The starting design is an antibody Fv modelled against a PH domain-containing protein from Micromonosporaceae, of which the sequence here may be a single domain.

Target: MVDGGFSTRGGVAYVDPGLRSWGQGSQPYRSATWPFARLRVGASGITVSSLFGDFRVTRTNLVSISRIGRIPVLADGVKFVRNDHDEAVIFWAFRAGTVVDELRRRAWTVEGSP

Starting design: VH: QVQLQESGPGLVKPSETLSLTCTVSGFSAPNYEDHWVRQAPGKGLEWLGVIFSEGGTLYNTPFTSRLTISVDTSKNQFSLKLSSVTAADTAVYYCAREEYEGIDHWGQGTLVTVSS VL: EIVLTQSPDFQSVTPKEKVTITCRASQSIRSNLHWYQQKPDQSPKLLIKHASTLHSGIPSRFSGSGSGTDFTLTINSLEAEDAATYYCQQDYLLPDTFGQGTKLEIK

This is the structural model for those sequences.
């Protein structure tokens, strides 16, 4: 595998790490819409960048990567939880399946959701 | 190896529309961002705008009323139109592609002169 | 808009010397800064990405450092072919911006 990395634009939401699905009472601490967030997957890990800063996931700080529920018809989310941060990040992409495929191609485990 | 090539008229009259096309060939990553950047003679690089692979655009603030970037995916081309040009728009225009981090593929550039 | 200010604007340098170019951002851009080389009559070429990562095919004499607002491009042992104009660029916030450029000449 040639690691040229993977990058795509999307939205971002900072959320409680325990959030299981979208629903009533589920409000992000802060969020930005497409195209103001960017996901990069490279040799050193996964980075979700936005005006809120970089949310960096490594092989050592990762707790879980999971899909979060299908609420919008055209968009879906991938949730990243770290062991060294109080918040988790959901990255929203028009083609979240492509994000999942690229993560799995690079040996990241993505759990099913919901 | 992605390759980019600008094409279009090298001379444009004041008040008219500058129109350029970038033709993309070679292998490309599934997601990318296509940029237009210009450089006036003897000056630095000026970012004009971007078109995302999903089709949305964002333009640098001074150009929001005059600039249109569009894509023709069937021809692997993206285009720039800059309306109401003046001599200040004389520059080398570059098309460029960003596949991961940083703008890693650039066209050779084409000089557009705005003159009567 | 994020303004990038490079220093110096121009520098005459001797081969084999260590050369340092700086880029200062008007606000924190974390590490979202890239460096480009543009030789006379050529297109820009990506040198350093994400402040310090060497782009594929770029000689190891080039290195980058910094985060936040202050960034440095270093050429450890200058070669004649390194005579060019160097630009920093940020993609932390749209619109992207470039520094004004630093021109290096030999001798």
């Amino acid at each position: 595998m040639v690691d040229g990395g993977f990058s795509t634009r999307g939205g971002v939401a900072y959320v409680d790490p325990g959030l299981r699905s979208w629903g009533q009472g589920s409000q992000p601490y802060r969020s930005a819409t497409w195209p103001f967030a960017r996901l990069r997957v490279g040799a050193s890990g996964i980075t979700v960048s936005s005006l809120f800063g970089d949310f960096r996931v490594t092989r050592t700080n990762l707790v879980s990567i999971s899909r979060i529920g299908r609420i919008p018809v055209l968009a879906d989310g991938v949730k990243f939880v770290r062991n060294d941060h109080d918040e988790a990040v959901i990255f929203w992409a028009f083609r979240a399946g492509t994000v999942v495929d690229e993560l799995r191609r690079r040996a990241w485990t993505v759990e099913g959701s919901p | 190896q992605v390759q980019l090539q600008e094409s279009g008229p090298g001379l444009v009259k004041p008040s008219e529309t500058l129109s350029l096309t970038c033709t993309v060939s070679g292998f490309s990553a599934p997601n990318y961002e296509d940029h237009w950047v210009r450089q006036a003679p003897g000056k630095g690089l000026e970012w004009l705008g971007v078109i995302f692979s999903e089709g949305g655009t964002l333009y640098n603030t001074p150009f929001t009323s005059r600039l249109t970037i569009s894509v023709d995916t069937s021809k692997n081309q993206f285009s720039l139109k800059l309306s109401s040009v003046t001599a200040a728009d004389t520059a080398v225009y570059y098309c460029a592609r960003e596949e991961y981090e940083g703008i890693d593929h650039w066209g050779q550039g084409t000089l557009v002169t705005v003159s009567s | 808009e994020i303004v990038l200010t490079q220093s110096p604007d121009f520098q005459s340098v001797t081969p084999k010397e260590k050369v340092t170019i700086t880029c200062r951002a008007s606000q924190s851009i974390r590490s979202n800064l890239h460096w480009y080389q543009q030789k006379p009559d050529q297109s820009p070429k990506l040198l350093i990405k994400h402040a310090s990562t060497l782009h594929s095919g770029i000689p190891s004499r080039f290195s980058g450092s910094g985060s936040g607002t202050d960034f440095t491009l270093t050429i450890n042992s200058l070669e004649a072919e390194d005579a060019a104009t160097y630009y920093c660029q940020q993609d932390y916030l749209l619109p992207d911006t470039f520094g004004q450029g630093t021109k290096l000449e030999i001798k």

Residues are numbered sequentially along each chain. The antibody sets acidic side chains against Arg9, Arg38 and Arg40 on the target's strands. Around them, heavy-chain Tyr100 lies against target Phe6 and its neighbours, heavy-chain Phe52 meets target Trp34 and Pro35, and light-chain Arg30 reaches target Gly53.

All structures and outcomes here are computed predictions, and binding has not been measured. Each variant is built from, and compared with, the best design so far, called the reference.

## Variant 1: heavy-chain Glu101

In CDR-H3, Glu101 rests against target Arg40 and forms a salt bridge with it. What follows from changing glutamate 101 to aspartate?

Result: The substitution is predicted to weaken binding and is dropped. No reliable pose emerges, but aspartate may be too short to meet Arg40 as glutamate does.

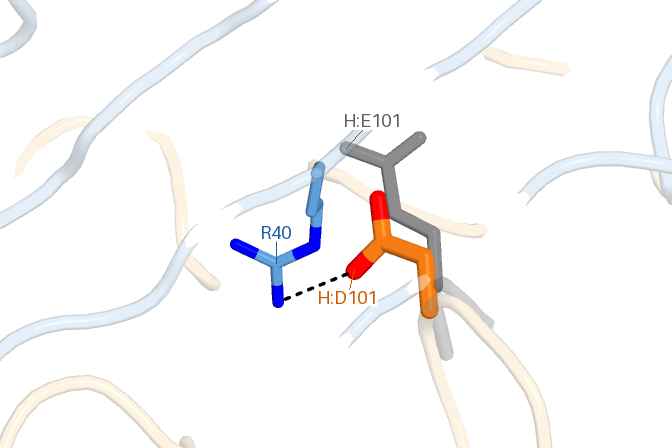
Heavy-chain glutamate 101 to aspartate beside target Arg40, with the old side chain gray, the new one orange and the target blue. Here and below, any dashes link polar atoms that lie close in one sampled model; the discussion ignores those that don't recur across predictions.

## Variant 2: light-chain Asp96

Asp96 in CDR-L3 has no lasting contact with the target. How does changing aspartate 96 to tyrosine affect the design?

Result: The modelled interaction gets stronger, and this becomes the reference. Tyr96 hydrogen-bonds to target Arg9 and Arg38, probably because its hydroxyl spans a gap that aspartate cannot. Light-chain Leu94 also meets Arg9, while heavy-chain Tyr100 loses backbone hydrogen bonds and heavy-chain Glu101 loses its salt bridge.

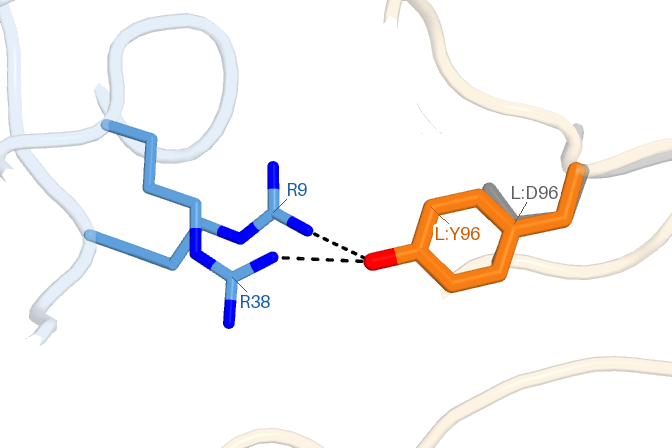
Light-chain aspartate 96 to tyrosine, with target Arg9 and Arg38.

## Variant 3: heavy-chain Leu58

Leu58 in CDR-H2 sits against Phe36 in a target loop. What happens on changing leucine 58 to tyrosine?

Result: Predicted binding is about the same, so leucine stays. Tyrosine also lies against Phe36, suggesting that an aliphatic or an aromatic surface serves equally well.

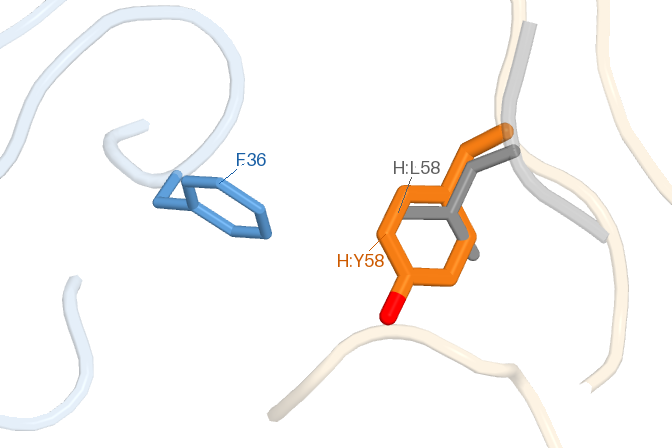
Heavy-chain leucine 58 to tyrosine, with target Phe36.

## Variant 4: light-chain Tyr92

Tyr92 in CDR-L3 only grazes target Ser50, Leu51, Gly53 and Asp54. What is the effect of changing tyrosine 92 to leucine?

Result: This is predicted to improve binding and is carried forward. Leu92 just brushes Ser50, but light-chain Arg30 gains a salt bridge to Asp54 and hydrogen bonds to the backbone of Ser50 and Gly53. The smaller side chain may let the light chain settle more comfortably here.

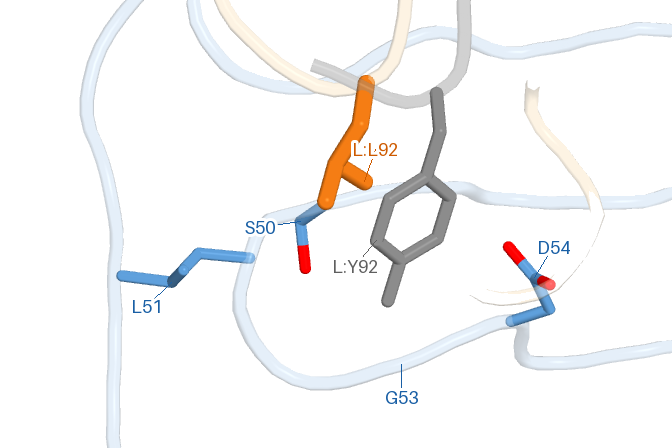
Light-chain tyrosine 92 to leucine, with target Ser50, Leu51, Gly53 and Asp54.

## Variant 5: heavy-chain Tyr100 and light-chain Asp91

Tyr100 in CDR-H3 covers target Gly5, Phe6, Arg40 and Val41, while Asp91 in CDR-L3 forms a salt bridge with Arg40. What comes of changing tyrosine 100 to tryptophan and aspartate 91 to tryptophan?

Result: The pair comes out behind in the prediction and is set aside. Trp100 contacts much the same patch, and Trp91 lies against target Arg38 and Arg40. Arg40 loses its salt bridges to Asp91 and heavy-chain Glu98, though it regains that to heavy-chain Glu101. Lost charge pairing or added bulk could be responsible, and neither substitution can be singled out.

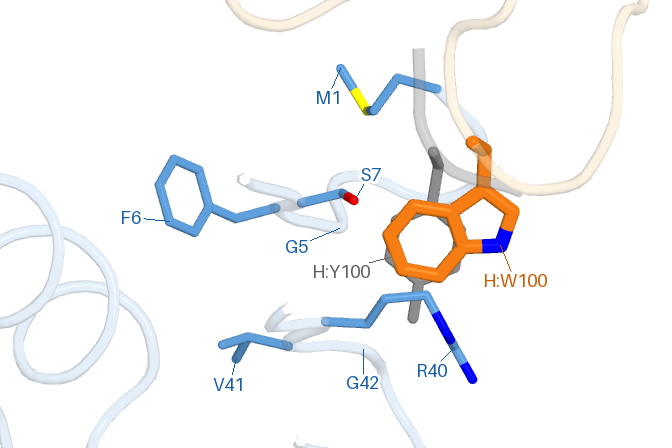
Heavy-chain tyrosine 100 to tryptophan, with target Gly5, Phe6, Ser7, Arg40 and Val41.

## Variant 6: light-chain Arg30

Arg30 in CDR-L1 pairs with target Asp54 and hydrogen-bonds to the backbone of target Ser50 and Gly53. How does the design fare on changing arginine 30 to leucine?

Result: The substitution is predicted to be harmless, and the reference stands. Leucine touches Gly53 and Asp54 without any of those polar bonds. They may be worth little, perhaps because water competes for the same groups.

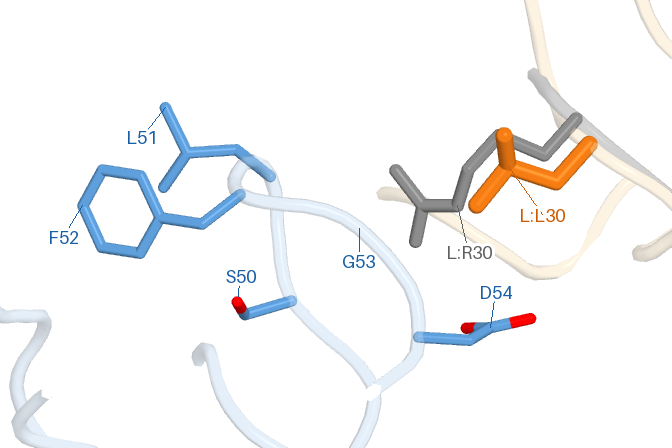
Light-chain arginine 30 to leucine, with target Ser50 through Asp54.

## Variant 7: heavy-chain Asn31

Asn31 in CDR-H1 leans on target Phe6 and hydrogen-bonds to target Thr8. What does changing asparagine 31 to tyrosine do?

Result: The modelled interaction holds level, and asparagine is retained. Tyrosine keeps the Phe6 contact and reaches target Thr98 but gives up the bond to Thr8, which may be an even trade.

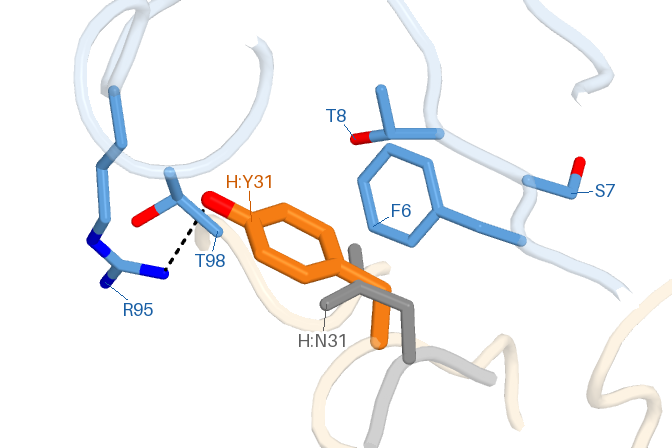
Heavy-chain asparagine 31 to tyrosine, with target Phe6, Thr8 and Thr98.

## Variant 8: heavy-chain Glu54 and light-chain Arg30

Glu54 in CDR-H2 hydrogen-bonds to target Thr8 and touches target Phe94, while Arg30 engages target Ser50, Gly53 and Asp54. What if we change glutamate 54 to asparagine and arginine 30 to lysine?

Result: Predicted binding hardly moves, and neither is kept. Asn54 shifts to target Trp34, Lys30 simply rests on Asp54, and light-chain Asn32 gains a hydrogen bond to Asp54. Both sites appear to allow alternative contacts.

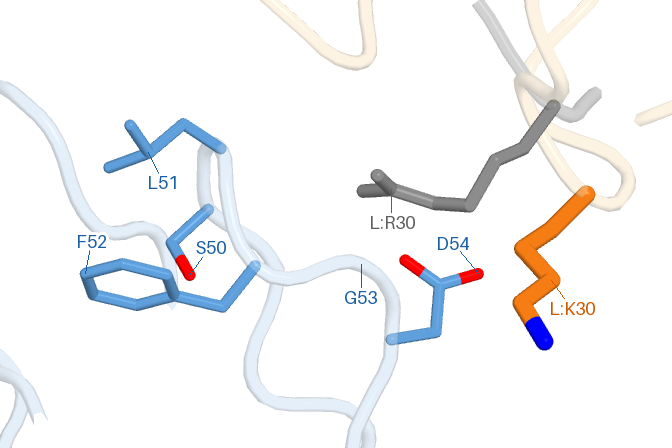
Light-chain arginine 30 to lysine, with target Ser50 through Asp54.

## Variant 9: light-chain Leu94

Leu94 in CDR-L3 lies against target Arg9. How does the interface respond to changing leucine 94 to lysine?

Result: Lysine is predicted to impair binding severely and is rejected. The antibody cannot be placed with confidence. A likely cause is repulsion between the new positive charge and Arg9.

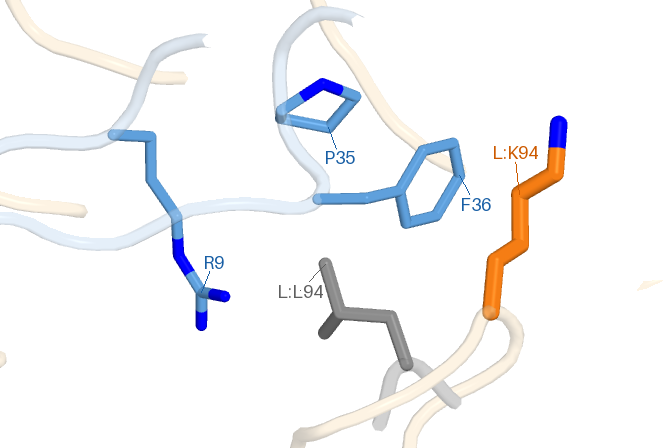
Light-chain leucine 94 to lysine, with target Arg9, Pro35 and Phe36.

## Variant 10: heavy-chain Glu33 and Gly56

Glu33 in CDR-H1 forms salt bridges with target Arg9 and Arg38, and Gly56 in CDR-H2 skims target Trp34. What follows from changing glutamate 33 to tyrosine and glycine 56 to isoleucine?

Result: This variant comes out far behind in the prediction, with no dependable pose, and is discarded. Losing the salt bridges is a plausible reason, although isoleucine could also crowd the site or strain its loop.

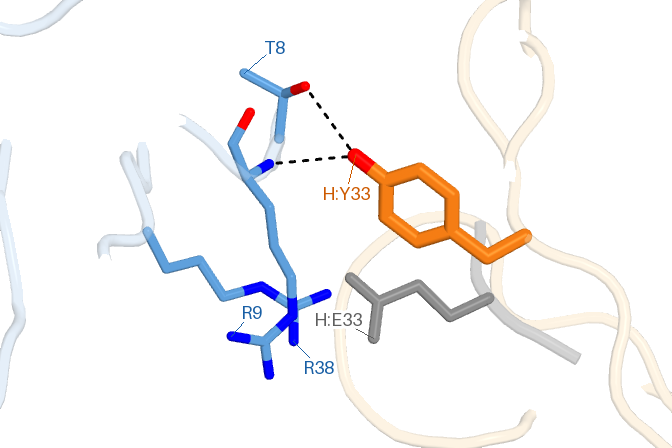
Heavy-chain glutamate 33 to tyrosine, with target Thr8, Arg9 and Arg38.

## Variant 11: heavy-chain Leu58 and light-chain Arg30

Leu58 contacts target Phe36, and Arg30 bonds to target Ser50, Gly53 and Asp54. What happens on changing leucine 58 to tyrosine together with arginine 30 to threonine?

Result: The combination is predicted to strengthen binding, and both enter the reference. Tyr58 stays on Phe36, which light-chain Leu94 now touches in place of target Arg9. Thr30 and light-chain Asn32 both hydrogen-bond to Asp54, so a compact polar residue may suit this spot. Tyr58 alone made no difference earlier, which points toward threonine or a joint effect.

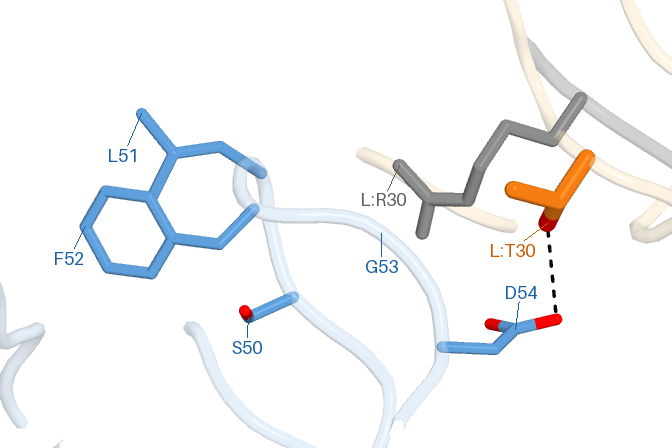
Light-chain arginine 30 to threonine, with target Ser50 through Asp54.

## Variant 12: heavy-chain Glu33

Glu33 still pairs with target Arg9 and Arg38. What is the effect of changing glutamate 33 to leucine on its own?

Result: The modelled interaction gets much weaker, so glutamate stays. No trustworthy pose is found. Leucine is similar in size but uncharged, which suggests that the arginines need a negative partner here.

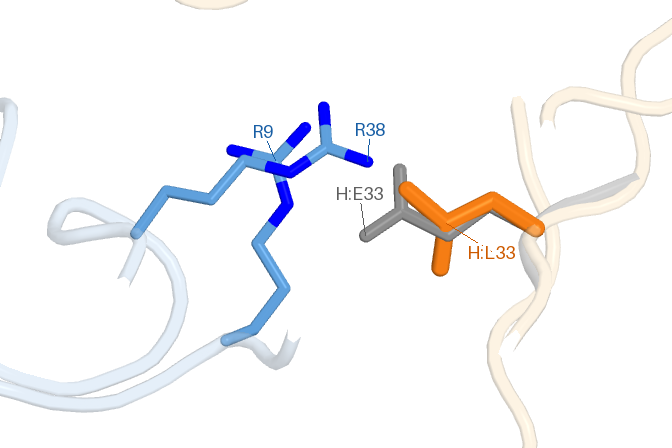
Heavy-chain glutamate 33 to leucine, laid onto the reference pose, with target Arg9 and Arg38.

## Variant 13: heavy-chain Phe52 and Glu54

In CDR-H2, Phe52 nestles against target Arg9, Trp34 and Pro35, while Glu54 reaches target Thr8 and Phe94. What comes of changing phenylalanine 52 to tyrosine and glutamate 54 to aspartate?

Result: Together they are predicted to be very harmful and are dropped. Tyr52 keeps the same partners, but Asp54 only grazes Trp34 and Phe94, and Thr8 loses its hydrogen bonds to heavy-chain positions 54 and 31. The added hydroxyl may fit poorly, or the shorter acid may fall short. This variant cannot separate the two.

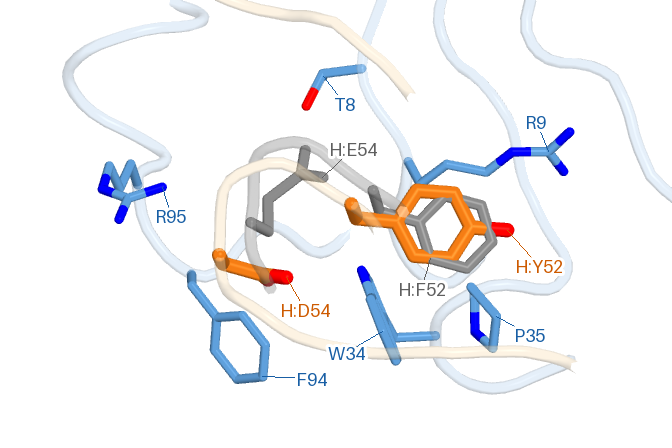
Heavy-chain phenylalanine 52 to tyrosine and glutamate 54 to aspartate, with target Thr8, Arg9, Trp34, Pro35 and Phe94.

## Variant 14: light-chain Asn32

Asn32 in CDR-L1 hydrogen-bonds to target Asp54. What does changing asparagine 32 to histidine do?

Result: The prediction is essentially a tie, leaving the reference in place. Histidine lies against Asp54 and preserves the hydrogen bond, so it probably fills the same role.

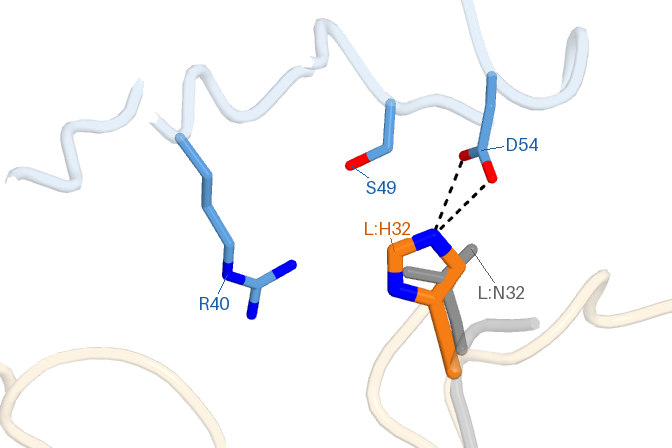
Light-chain asparagine 32 to histidine, with target Arg40, Ser49 and Asp54.

## Variant 15: heavy-chain Glu98

Glu98 in CDR-H3 makes salt bridges to target Arg38 and Arg40. How does the design fare on changing glutamate 98 to arginine?

Result: The charge reversal is predicted to weaken binding greatly and is rejected. Arg98 sits close to the like charge of Arg38, and heavy-chain Glu33 loses its salt bridge to target Arg9. Replacing attraction with repulsion probably unsettles the wider charged network.

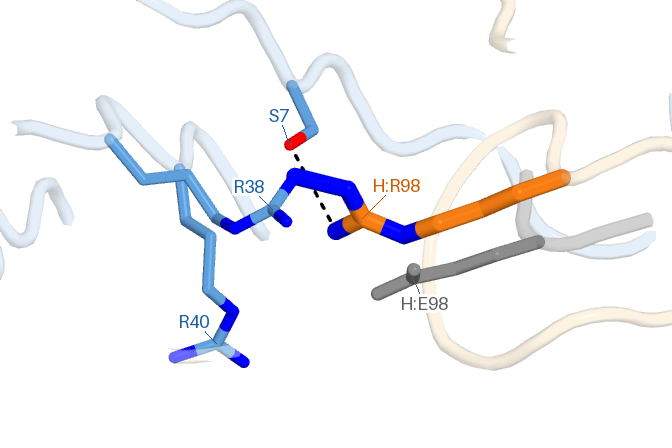
Heavy-chain glutamate 98 to arginine, with target Ser7, Arg38 and Arg40.

## Variant 16: heavy-chain Glu54 and light-chain Thr30

Glu54 contacts target Thr8 and Phe94, and Thr30 hydrogen-bonds to target Asp54. What if we change glutamate 54 to asparagine and threonine 30 to glutamine?

Result: Modelled binding is little changed, and neither is adopted. Asn54 again moves to target Trp34, and Gln30 bonds to the backbone of Asp54. Heavy-chain Asn31 loses touch with target Phe6 and Thr8, suggesting that those contacts are replaceable.

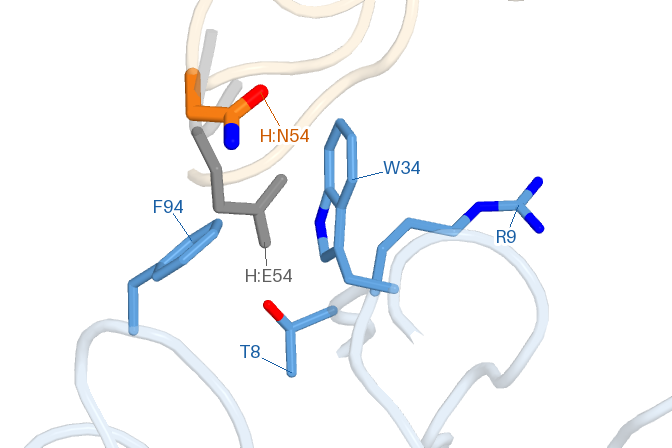
Heavy-chain glutamate 54 to asparagine, with target Thr8, Arg9, Trp34 and Phe94.

## Variant 17: heavy-chain Asn31

In the reference, Asn31 meets target Phe6 and Thr8. What happens on changing asparagine 31 to tryptophan?

Result: Tryptophan is predicted to be neutral and is not kept. It lies against target Phe6 and Glu102 without bonding to Thr8. As with tyrosine, extra surface may just offset the lost hydrogen bond.

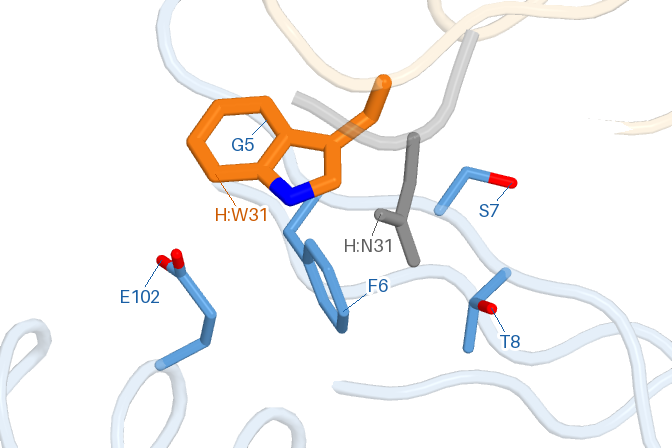
Heavy-chain asparagine 31 to tryptophan, with target Phe6, Thr8 and Glu102.

## Variant 18: heavy-chain Tyr58

Tyr58 rests on target Phe36. What is the effect of changing tyrosine 58 to alanine?

Result: The variant comes out about level in the prediction, and tyrosine stays. Alanine makes no consistent contact, so packing from this position seems to add little. That favors light-chain Thr30 as the source of the gain in variant 11, though it is never tested alone.

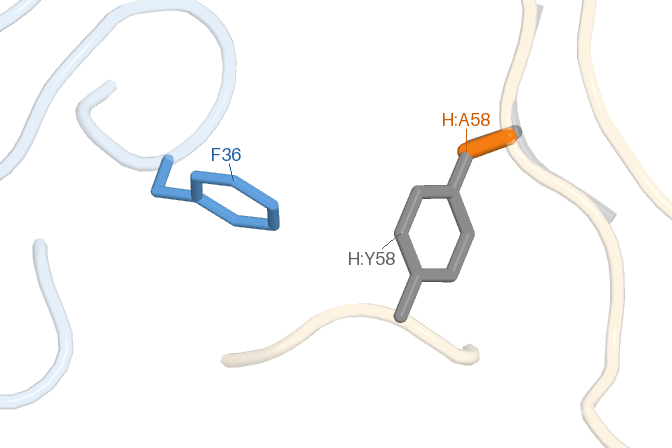
Heavy-chain tyrosine 58 to alanine, with target Phe36.

## What this target wants from a binder

The best design is variant 11, which comes out far ahead of the start in the prediction and has a confidently modelled interface. Its new residues are heavy-chain Tyr58 and light-chain Thr30, Leu92 and Tyr96.

Final design: VH: QVQLQESGPGLVKPSETLSLTCTVSGFSAPNYEDHWVRQAPGKGLEWLGVIFSEGGTYYNTPFTSRLTISVDTSKNQFSLKLSSVTAADTAVYYCAREEYEGIDHWGQGTLVTVSS VL: EIVLTQSPDFQSVTPKEKVTITCRASQSITSNLHWYQQKPDQSPKLLIKHASTLHSGIPSRFSGSGSGTDFTLTINSLEAEDAATYYCQQDLLLPYTFGQGTKLEIK

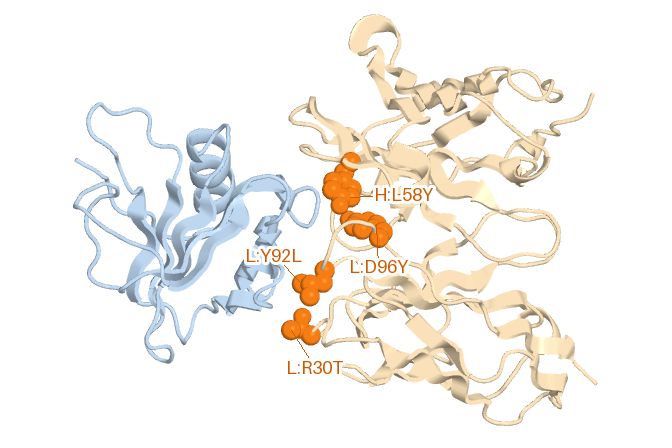
The final complex, with the target pale blue, the antibody pale orange and the side chains that differ from the start as orange spheres.

Above all, the predictions favor acidic and hydrogen-bonding partners for target Arg9, Arg38 and Arg40. Heavy-chain Glu33 and Glu98 supply the central salt bridges, joined by light-chain Asp91. Reach appears to matter too: tyrosine is preferred over aspartate at light-chain 96, and glutamate over aspartate at heavy-chain 101.

Around this core, the favored design keeps aromatic rings at heavy-chain Phe52 and Tyr100, though each is varied only alongside another substitution. It has leucines at light-chain 92 and 94, and small hydrogen-bond donors at light-chain 30 and 32 facing target Asp54. Heavy-chain 31 and 58 and light-chain 30 tolerate varied side chains.

The predictions argue against placing positive charge beside the target's arginines or removing the acids that pair with them. They also disfavor paired tryptophans at heavy-chain 100 and light-chain 91, and the seemingly conservative combination of heavy-chain Tyr52 and Asp54.